# Reading a nanobody interface, mutation by mutation

How can a few antibody loops grip a surface that mixes charged groups, nonpolar patches and exposed backbone? Here that surface belongs to a heavy-metal-associated domain-containing protein from Thermotogota, and the binder is a nanobody.

Target sequence: MADQSEVKVPDMSCNHCVKRISNALKEGGIETFHIDLEKKEVRVNTTQLREVLHILEKIDYPGSVSK

Starting nanobody: QVQLQESGGGLVQAGGSLRLSCAGSGRAFSIYRMAWFRQAPGKEREFVSSITVFGSNIVYRDSVKGRFTIARDNAANAVYLQMNSLKPEDTAVYYCAAVSGVYDVHYWGQGTQVTVSS

A model of the two together, with the target as the first chain:
Amino acid sequence: MADQSEVKVPDMSCNHCVKRISNALKEGGIETFHIDLEKKEVRVNTTQLREVLHILEKIDYPGSVSK
Amino acid sequence: QVQLQESGGGLVQAGGSLRLSCAGSGRAFSIYRMAWFRQAPGKEREFVSSITVFGSNIVYRDSVKGRFTIARDNAANAVYLQMNSLKPEDTAVYYCAAVSGVYDVHYWGQGTQVTVSS
């Protein structure tokens, strides 16, 4: 059973940003995630949270755990 | 749960330096953006500096920019604040904080007193 974590990504402002983030997560082996552009959030399995945060910082979209 | 303990405060003359340390416990320390806040007597607690989980983004309040440097060492579960060119107006209790979302503080440290005399 996997808990999920929500990550705020304030710099995610458009669909191009969503595509860039989605591609980076897939390339980094994060197979399960949800991106909400309106809320500027990414929801991921808690077990992958640190790797997701690392990927986001590498592509210059730093994330902040919100929940 | 995260527990935060500050150290390194003290009395110093204007123009001097201090280095604050914040020791964290718990696995969750390394997933939070970390920050320093301060509170002078009779004033509200105010933001000083923050650093993202992997250090790619650092923010300073304008009045400390160029004088203070934040750093973190995730392997040591620690955050530091190097304070140079201290002024009497820097006198405050300094708090380490684990930040949730953009501005919300999830965990606070207990604080360490910094007193700058002229």
């Amino acid at each position: 059973m996997a808990d999920q974590s929500e990550v705020k990504v304030p710099d995610m402002s458009c669909n191009h940003c969503v595509k860039r983030i989605s591609n980076a997560l897939k390339e980094g082996g994060i197979e399960t995630f949800h991106i909400d552009l309106e809320k500027k959030e990414v929801r991921v399995n808690t077990t992958q949270l640190r790797e997701v945060l690392h990927i986001l910082e590498k592509i210059d979209y730093p994330g902040s755990v919100s929940k | 749960q995260v527990q935060l303990q500050e150290s390194g405060g003290g009395l110093v003359q204007a123009g001097g330096s201090l280095r604050l340390s914040c020791a964290g416990s718990g696995r969750a320390f390394s997933i939070y953006r970390m920050a320093w806040f301060r509170q002078a007597p009779g004033k509200e607690r105010e933001f000083v500096s923050s650093i993202t989980v992997f250090g790619s983004n650092i923010v300073y309040r304008d009045s400390v920019k160029g004088r203070f440097t934040i750093a973190r060492d995730n392997a040591a579960n620690a955050v530091y604040l190097q304070m140079n060119s201290l002024k009497p107006e820097d006198t405050a209790v300094y708090y380490c904080a684990a930040v949730s979302g953009v501005y919300d503080v999830h965990y606070w440290g207990q604080g360490t007193q910094v007193t700058v005399s002229s």

Numbering runs sequentially along each chain. Every structure here is predicted, and every verdict on binding comes from scoring those structures, not from measurement.

At the start, the nanobody's CDR1 loop meets target Leu49, Arg50 and Val65. CDR2 gathers around the target's helical Glu57, and CDR3 hydrogen-bonds to its strand at Ser64 and Val65. Each design mutates the best nanobody so far, called the parent.

## Design 1

Q: What does Gly55Trp do in CDR2?

A: It is predicted to be harmless, scoring about level with the parent, which stays. Glycine only grazes target Glu57. Tryptophan hydrogen-bonds to it through the backbone, but the large ring finds no steady partner.

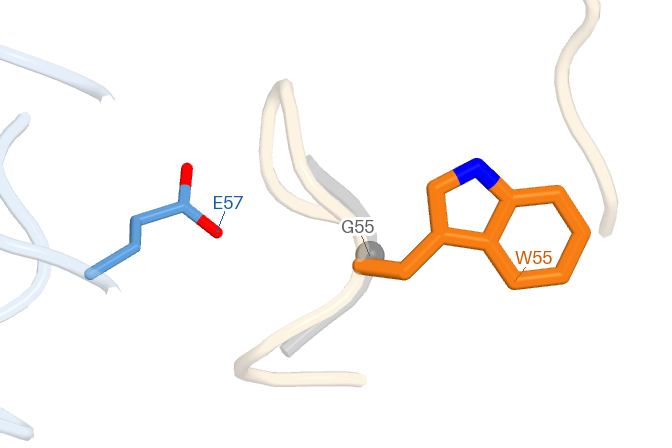
Gly55Trp beside target Glu57, with the old side chain gray, the new one orange and target residues blue. Each close-up shows one of several predicted models, with close polar atoms joined by dashes; the text counts only contacts that most of the models share.

## Design 2

Q: How does Ser100Asp in CDR3 fare?

A: It scores below the parent. Serine brushes the target from Ser64 to Lys67, whereas the mutant has no reliable pose. A charge may be costly this close to the strand.

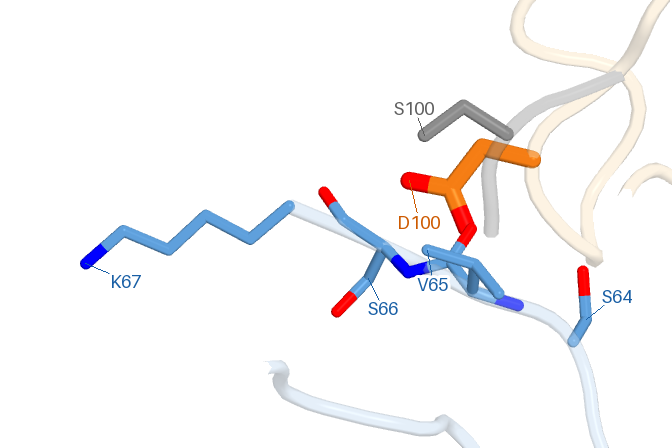
Ser100Asp laid onto the parent's pose, with target Ser64, Val65, Ser66 and Lys67.

## Design 3

Q: What follows from Gly101Glu, also in CDR3?

A: The design is inferior by the score. Glycine's backbone hydrogen-bonds to target Ser64 and Val65; with glutamate, the placement becomes uncertain. A side chain may obstruct that close approach.

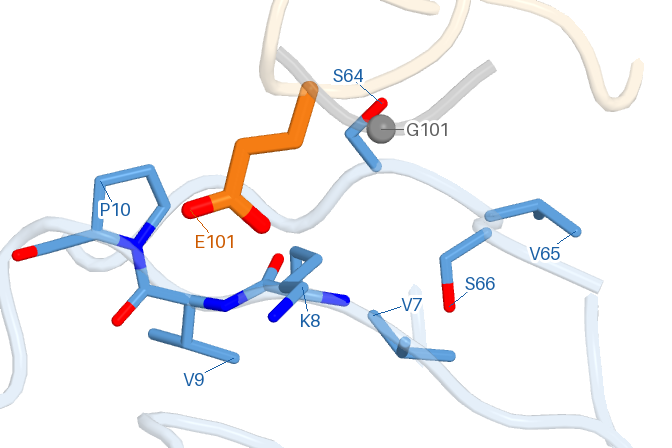
Gly101Glu laid onto the parent's pose, near target Lys8, Pro10, Ser64 and Val65.

## Design 4

Q: How does Asn57Arg in CDR2 compare?

A: It scores far above the parent and replaces it. Asparagine has no lasting contact. Arginine forms salt bridges with target Asp11 and Asp60, hydrogen-bonds to the Asp60 backbone and rests against Pro62. Its length and positive charge appear well matched to these acidic loops.

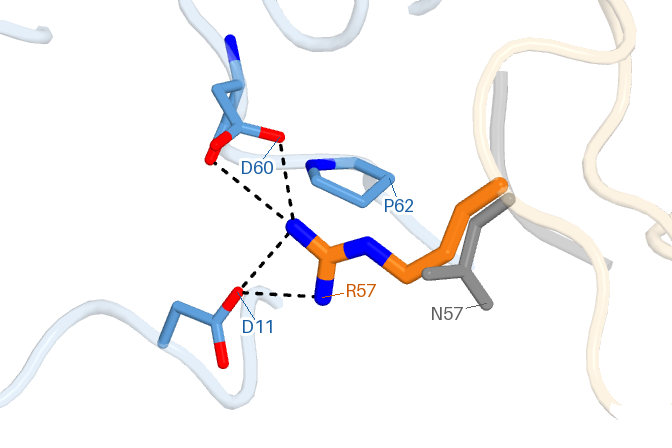
Asn57Arg with target Asp11, Asp60 and Pro62.

## Design 5

Q: What happens with Phe54Leu in CDR2?

A: This mutation is predicted to be harmful. Phenylalanine lies against Leu53, His54 and Glu57 of the target helix. Leucine keeps the latter two but trades Leu53 for Lys58, while binder Thr52 loses target Pro62. The broad ring probably fits the helix better.

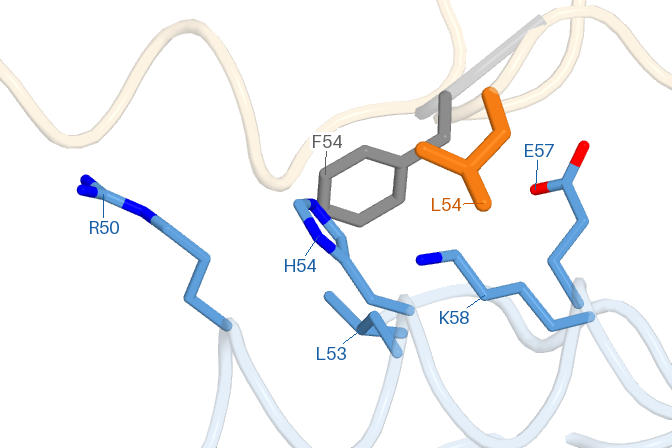
Phe54Leu with target Arg50, Leu53, His54, Glu57 and Lys58.

## Design 6

Q: Where does Ser30Asp in CDR1 rank?

A: It scores below the parent. Serine packs against target Arg50 and bonds to it through the backbone. Aspartate forms a salt bridge instead, but binder Val53 loses its bond to target Glu57. An exposed ion pair may not repay the cost of shedding water.

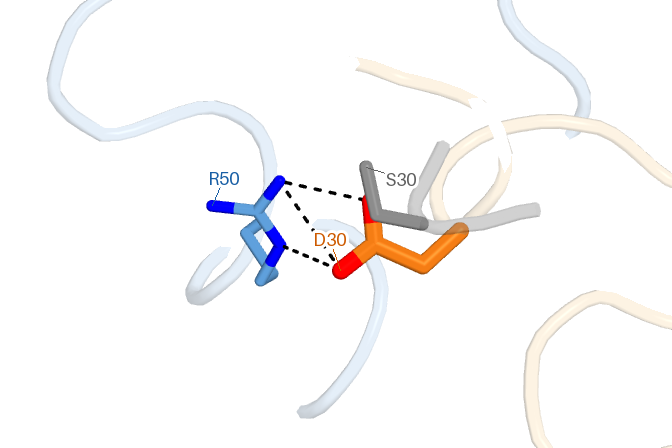
Ser30Asp with target Arg50.

## Design 7

Q: What is the effect of Phe54Tyr in CDR2?

A: By the score, it is inferior. Tyrosine keeps phenylalanine's contacts and adds a hydrogen bond to the backbone of target Arg50, but binder Ser30 stops packing against that arginine. Accommodating the hydroxyl may disturb the neighboring fit.

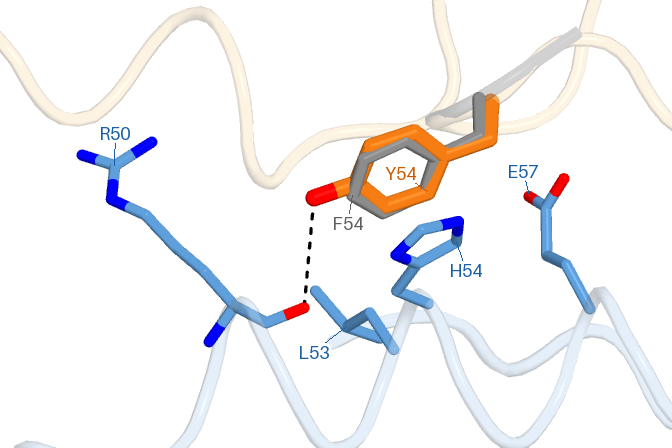
Phe54Tyr with target Arg50, Leu53, His54 and Glu57.

## Design 8

Q: How does Ile31Pro in CDR1 perform?

A: It is predicted to be very harmful. Isoleucine packs against target Leu49, Arg50 and Leu53. Proline exchanges these for packing and a backbone bond with Val65. Its short, rigid ring probably covers the helix's nonpolar patch poorly.

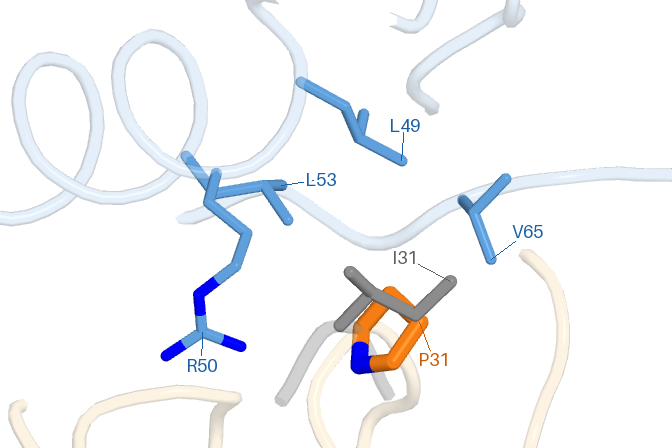
Ile31Pro with target Leu49, Arg50, Leu53 and Val65.

## Design 9

Q: What comes of Thr52Tyr in CDR2?

A: The design scores far below the parent. Threonine hydrogen-bonds to target Glu57 and touches Pro62. Tyrosine reaches the backbone of target Gly63, but its Glu57 bond is gone, as are backbone bonds to Glu57 from binder Val53 and Ser56. Its bulk seems to disrupt the network around the carboxylate.

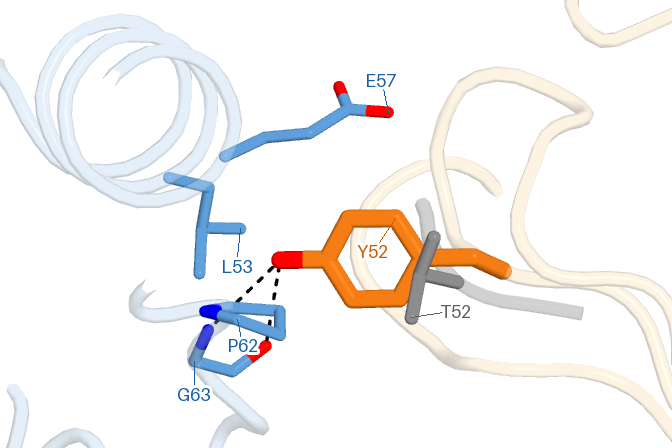
Thr52Tyr with target Leu53, Glu57, Pro62 and Gly63.

## Design 10

Q: How does Gly101Leu in CDR3 turn out?

A: It is markedly inferior by the score. Leucine packs against target Lys8 and Pro10 but gives up glycine's bonds to Ser64 and Val65. New contacts from binder Val105 and His106 apparently cannot compensate.

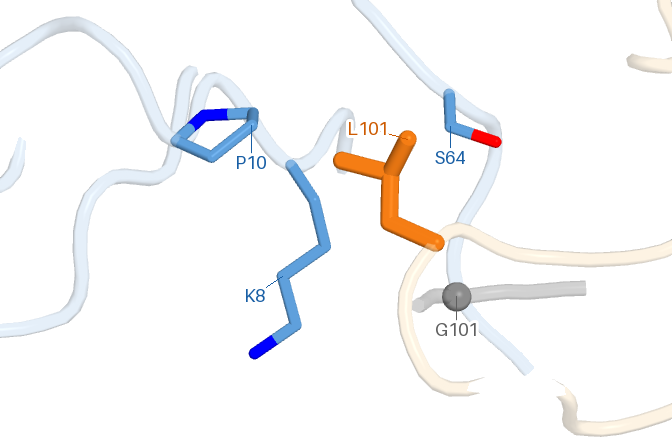
Gly101Leu with target Lys8, Pro10 and Ser64, the parent laid onto the new pose.

## Design 11

Q: What does Val53Tyr do in CDR2?

A: The prediction is that it is strongly harmful. Valine's backbone bonds to target Glu57, while the mutant cannot be placed with confidence. Crowding is plausible, though no contacts establish it.

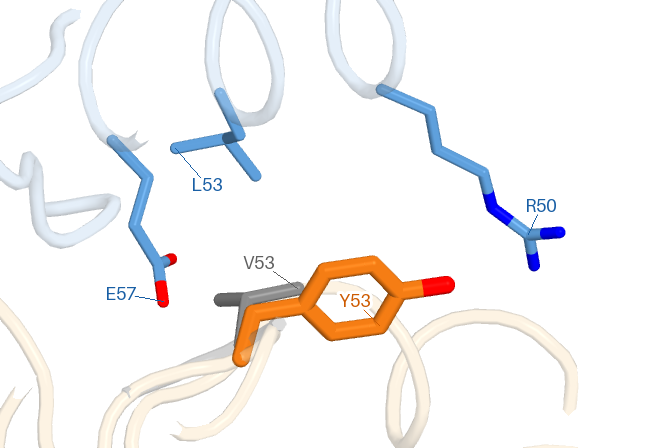
Val53Tyr with target Arg50, Leu53 and Glu57.

## Design 12

Q: How does Gly101Gln in CDR3 compare?

A: It scores below the parent. Glutamine loses glycine's strand bonds and only skims target Lys8. Acidic, nonpolar and neutral polar replacements all fall short, suggesting that this pose needs glycine's smallness or flexibility.

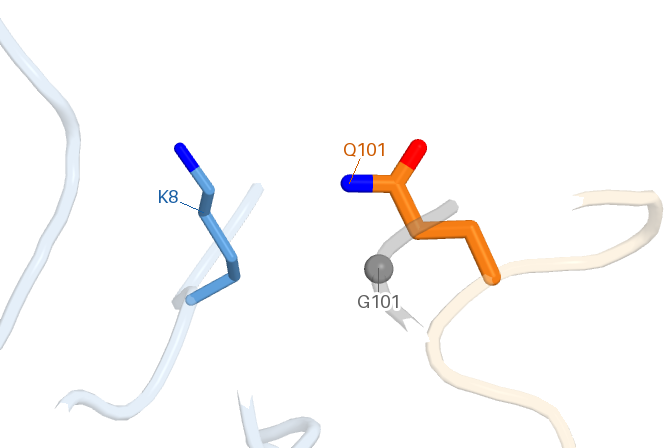
Gly101Gln with target Lys8, the parent laid onto the new pose.

## Design 13

Q: What happens with Arg57Pro in CDR2?

A: The result is far inferior by the score, with no dependable pose. Proline cannot reproduce arginine's salt bridges to target Asp11 and Asp60, and it may also distort the binder's backbone.

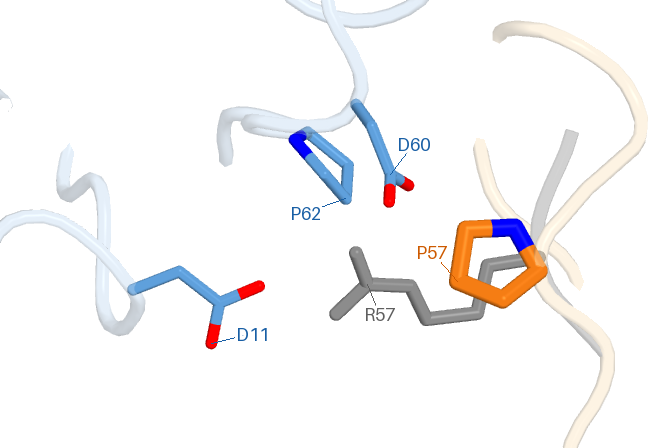
Arg57Pro laid onto the parent's pose, with target Asp11, Asp60 and Pro62.

## Design 14

Q: How does Arg33Phe in CDR1 fare?

A: It is predicted to be helpful and becomes the parent. Arginine makes only glancing contact with target Ser64. Phenylalanine covers Pro10, Pro62, Gly63 and Ser64, and its backbone bonds to Ser64. This uncharged patch plausibly suits a flat ring. The pose also shifts: binder Ile31 and Tyr32 engage target Val65, while CDR1 loses packing against Arg50.

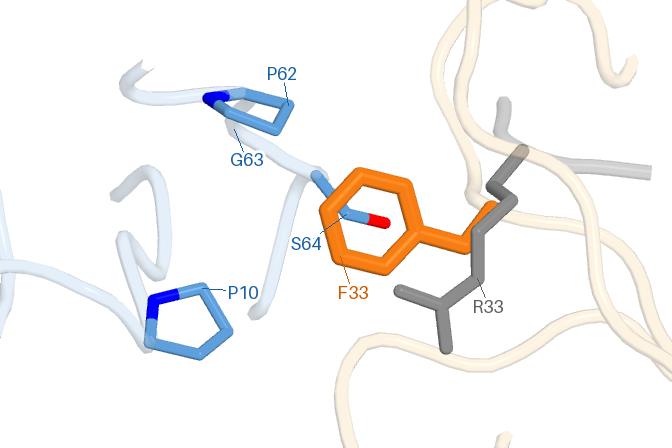
Arg33Phe with target Pro10, Pro62, Gly63 and Ser64.

## Design 15

Q: What follows from Ile31Arg in CDR1?

A: It scores below the parent. Arginine retains isoleucine's contacts with target Leu49, Leu53 and Val65, but binder Phe33 loses target Pro10 and its bond to Ser64. A charged group probably sits less comfortably on this nonpolar patch.

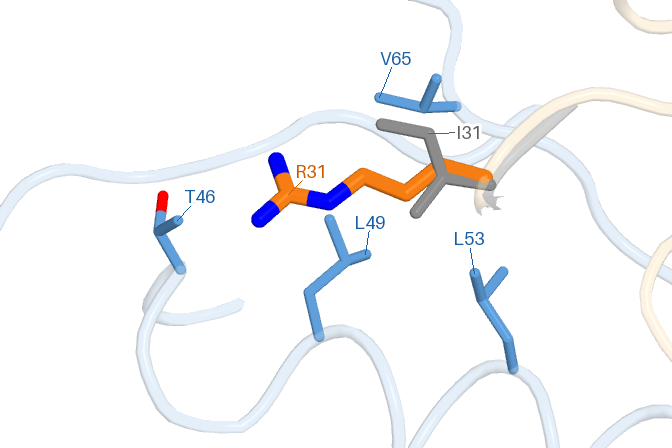
Ile31Arg with target Thr46, Leu49, Leu53 and Val65.

## Design 16

Q: What is the effect of Ala28Ser in CDR1?

A: The design is superior by the score and takes over as parent. Alanine has no stable contact, and serine just grazes target Arg50, too little to explain the gain.

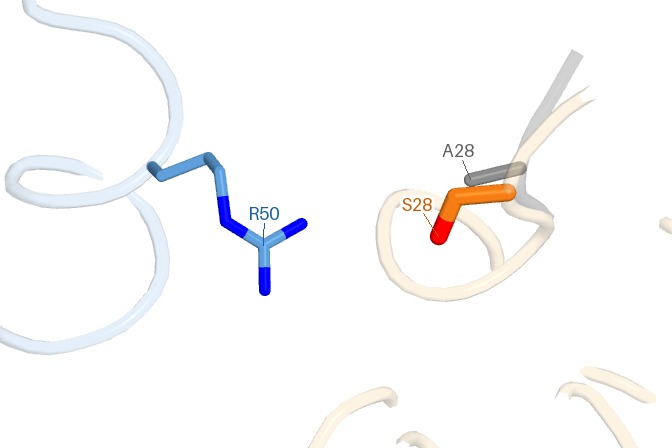
Ala28Ser with target Arg50.

## Design 17

Q: How does Tyr32Leu in CDR1 perform?

A: It scores far below the parent. Both side chains pack against target Val65, so the contacts leave the drop unexplained. The ring may support the loop's shape.

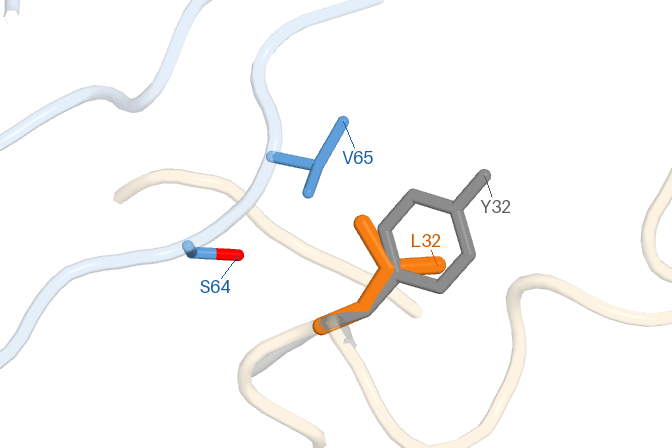
Tyr32Leu with target Ser64 and Val65.

## What this target asks of a binder

The best nanobody is design 16, carrying Ala28Ser/Arg33Phe/Asn57Arg. It scores far above the start, and its predicted interface is confident.

Final sequence: QVQLQESGGGLVQAGGSLRLSCAGSGRSFSIYFMAWFRQAPGKEREFVSSITVFGSRIVYRDSVKGRFTIARDNAANAVYLQMNSLKPEDTAVYYCAAVSGVYDVHYWGQGTQVTVSS

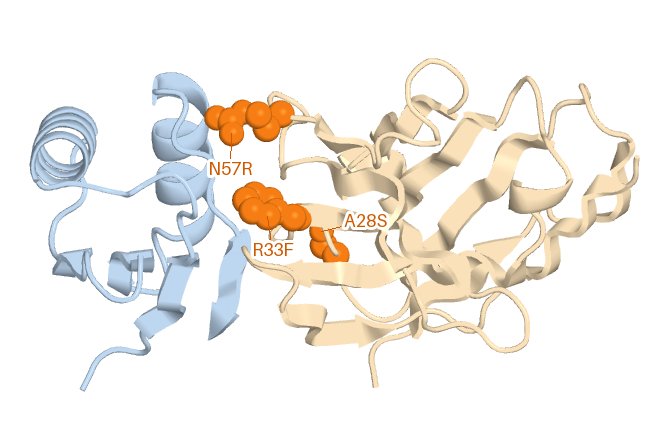
The whole final complex, with the target pale blue, the binder pale orange and side chains that differ from the start as orange spheres.

In CDR2, the predictions favor a long, positive side chain at binder position 57, facing target Asp11 and Asp60. Binder residues 52 to 56 hydrogen-bond to target Glu57, largely through backbone, with compact side chains preferred at 52 and 53 and phenylalanine at 54 against the helix.

In CDR1, they favor nonpolar isoleucine at 31 against target Leu49, Leu53 and Val65, tyrosine at 32, and phenylalanine at 33 over target Pro10 and Pro62. Serine is preferred at 28 and 30.

CDR3 meets the target strand through binder Val99, Ser100 and His106. Glycine is favored at 101, although it was tested only before the pose shifted and has no steady contact afterward.

The predictions discourage acidic residues at binder positions 30, 100 and 101, proline at 31 or 57, arginine at 31, and bulky rings at 52 or 53. They also warn against gaining one contact at the expense of an established network.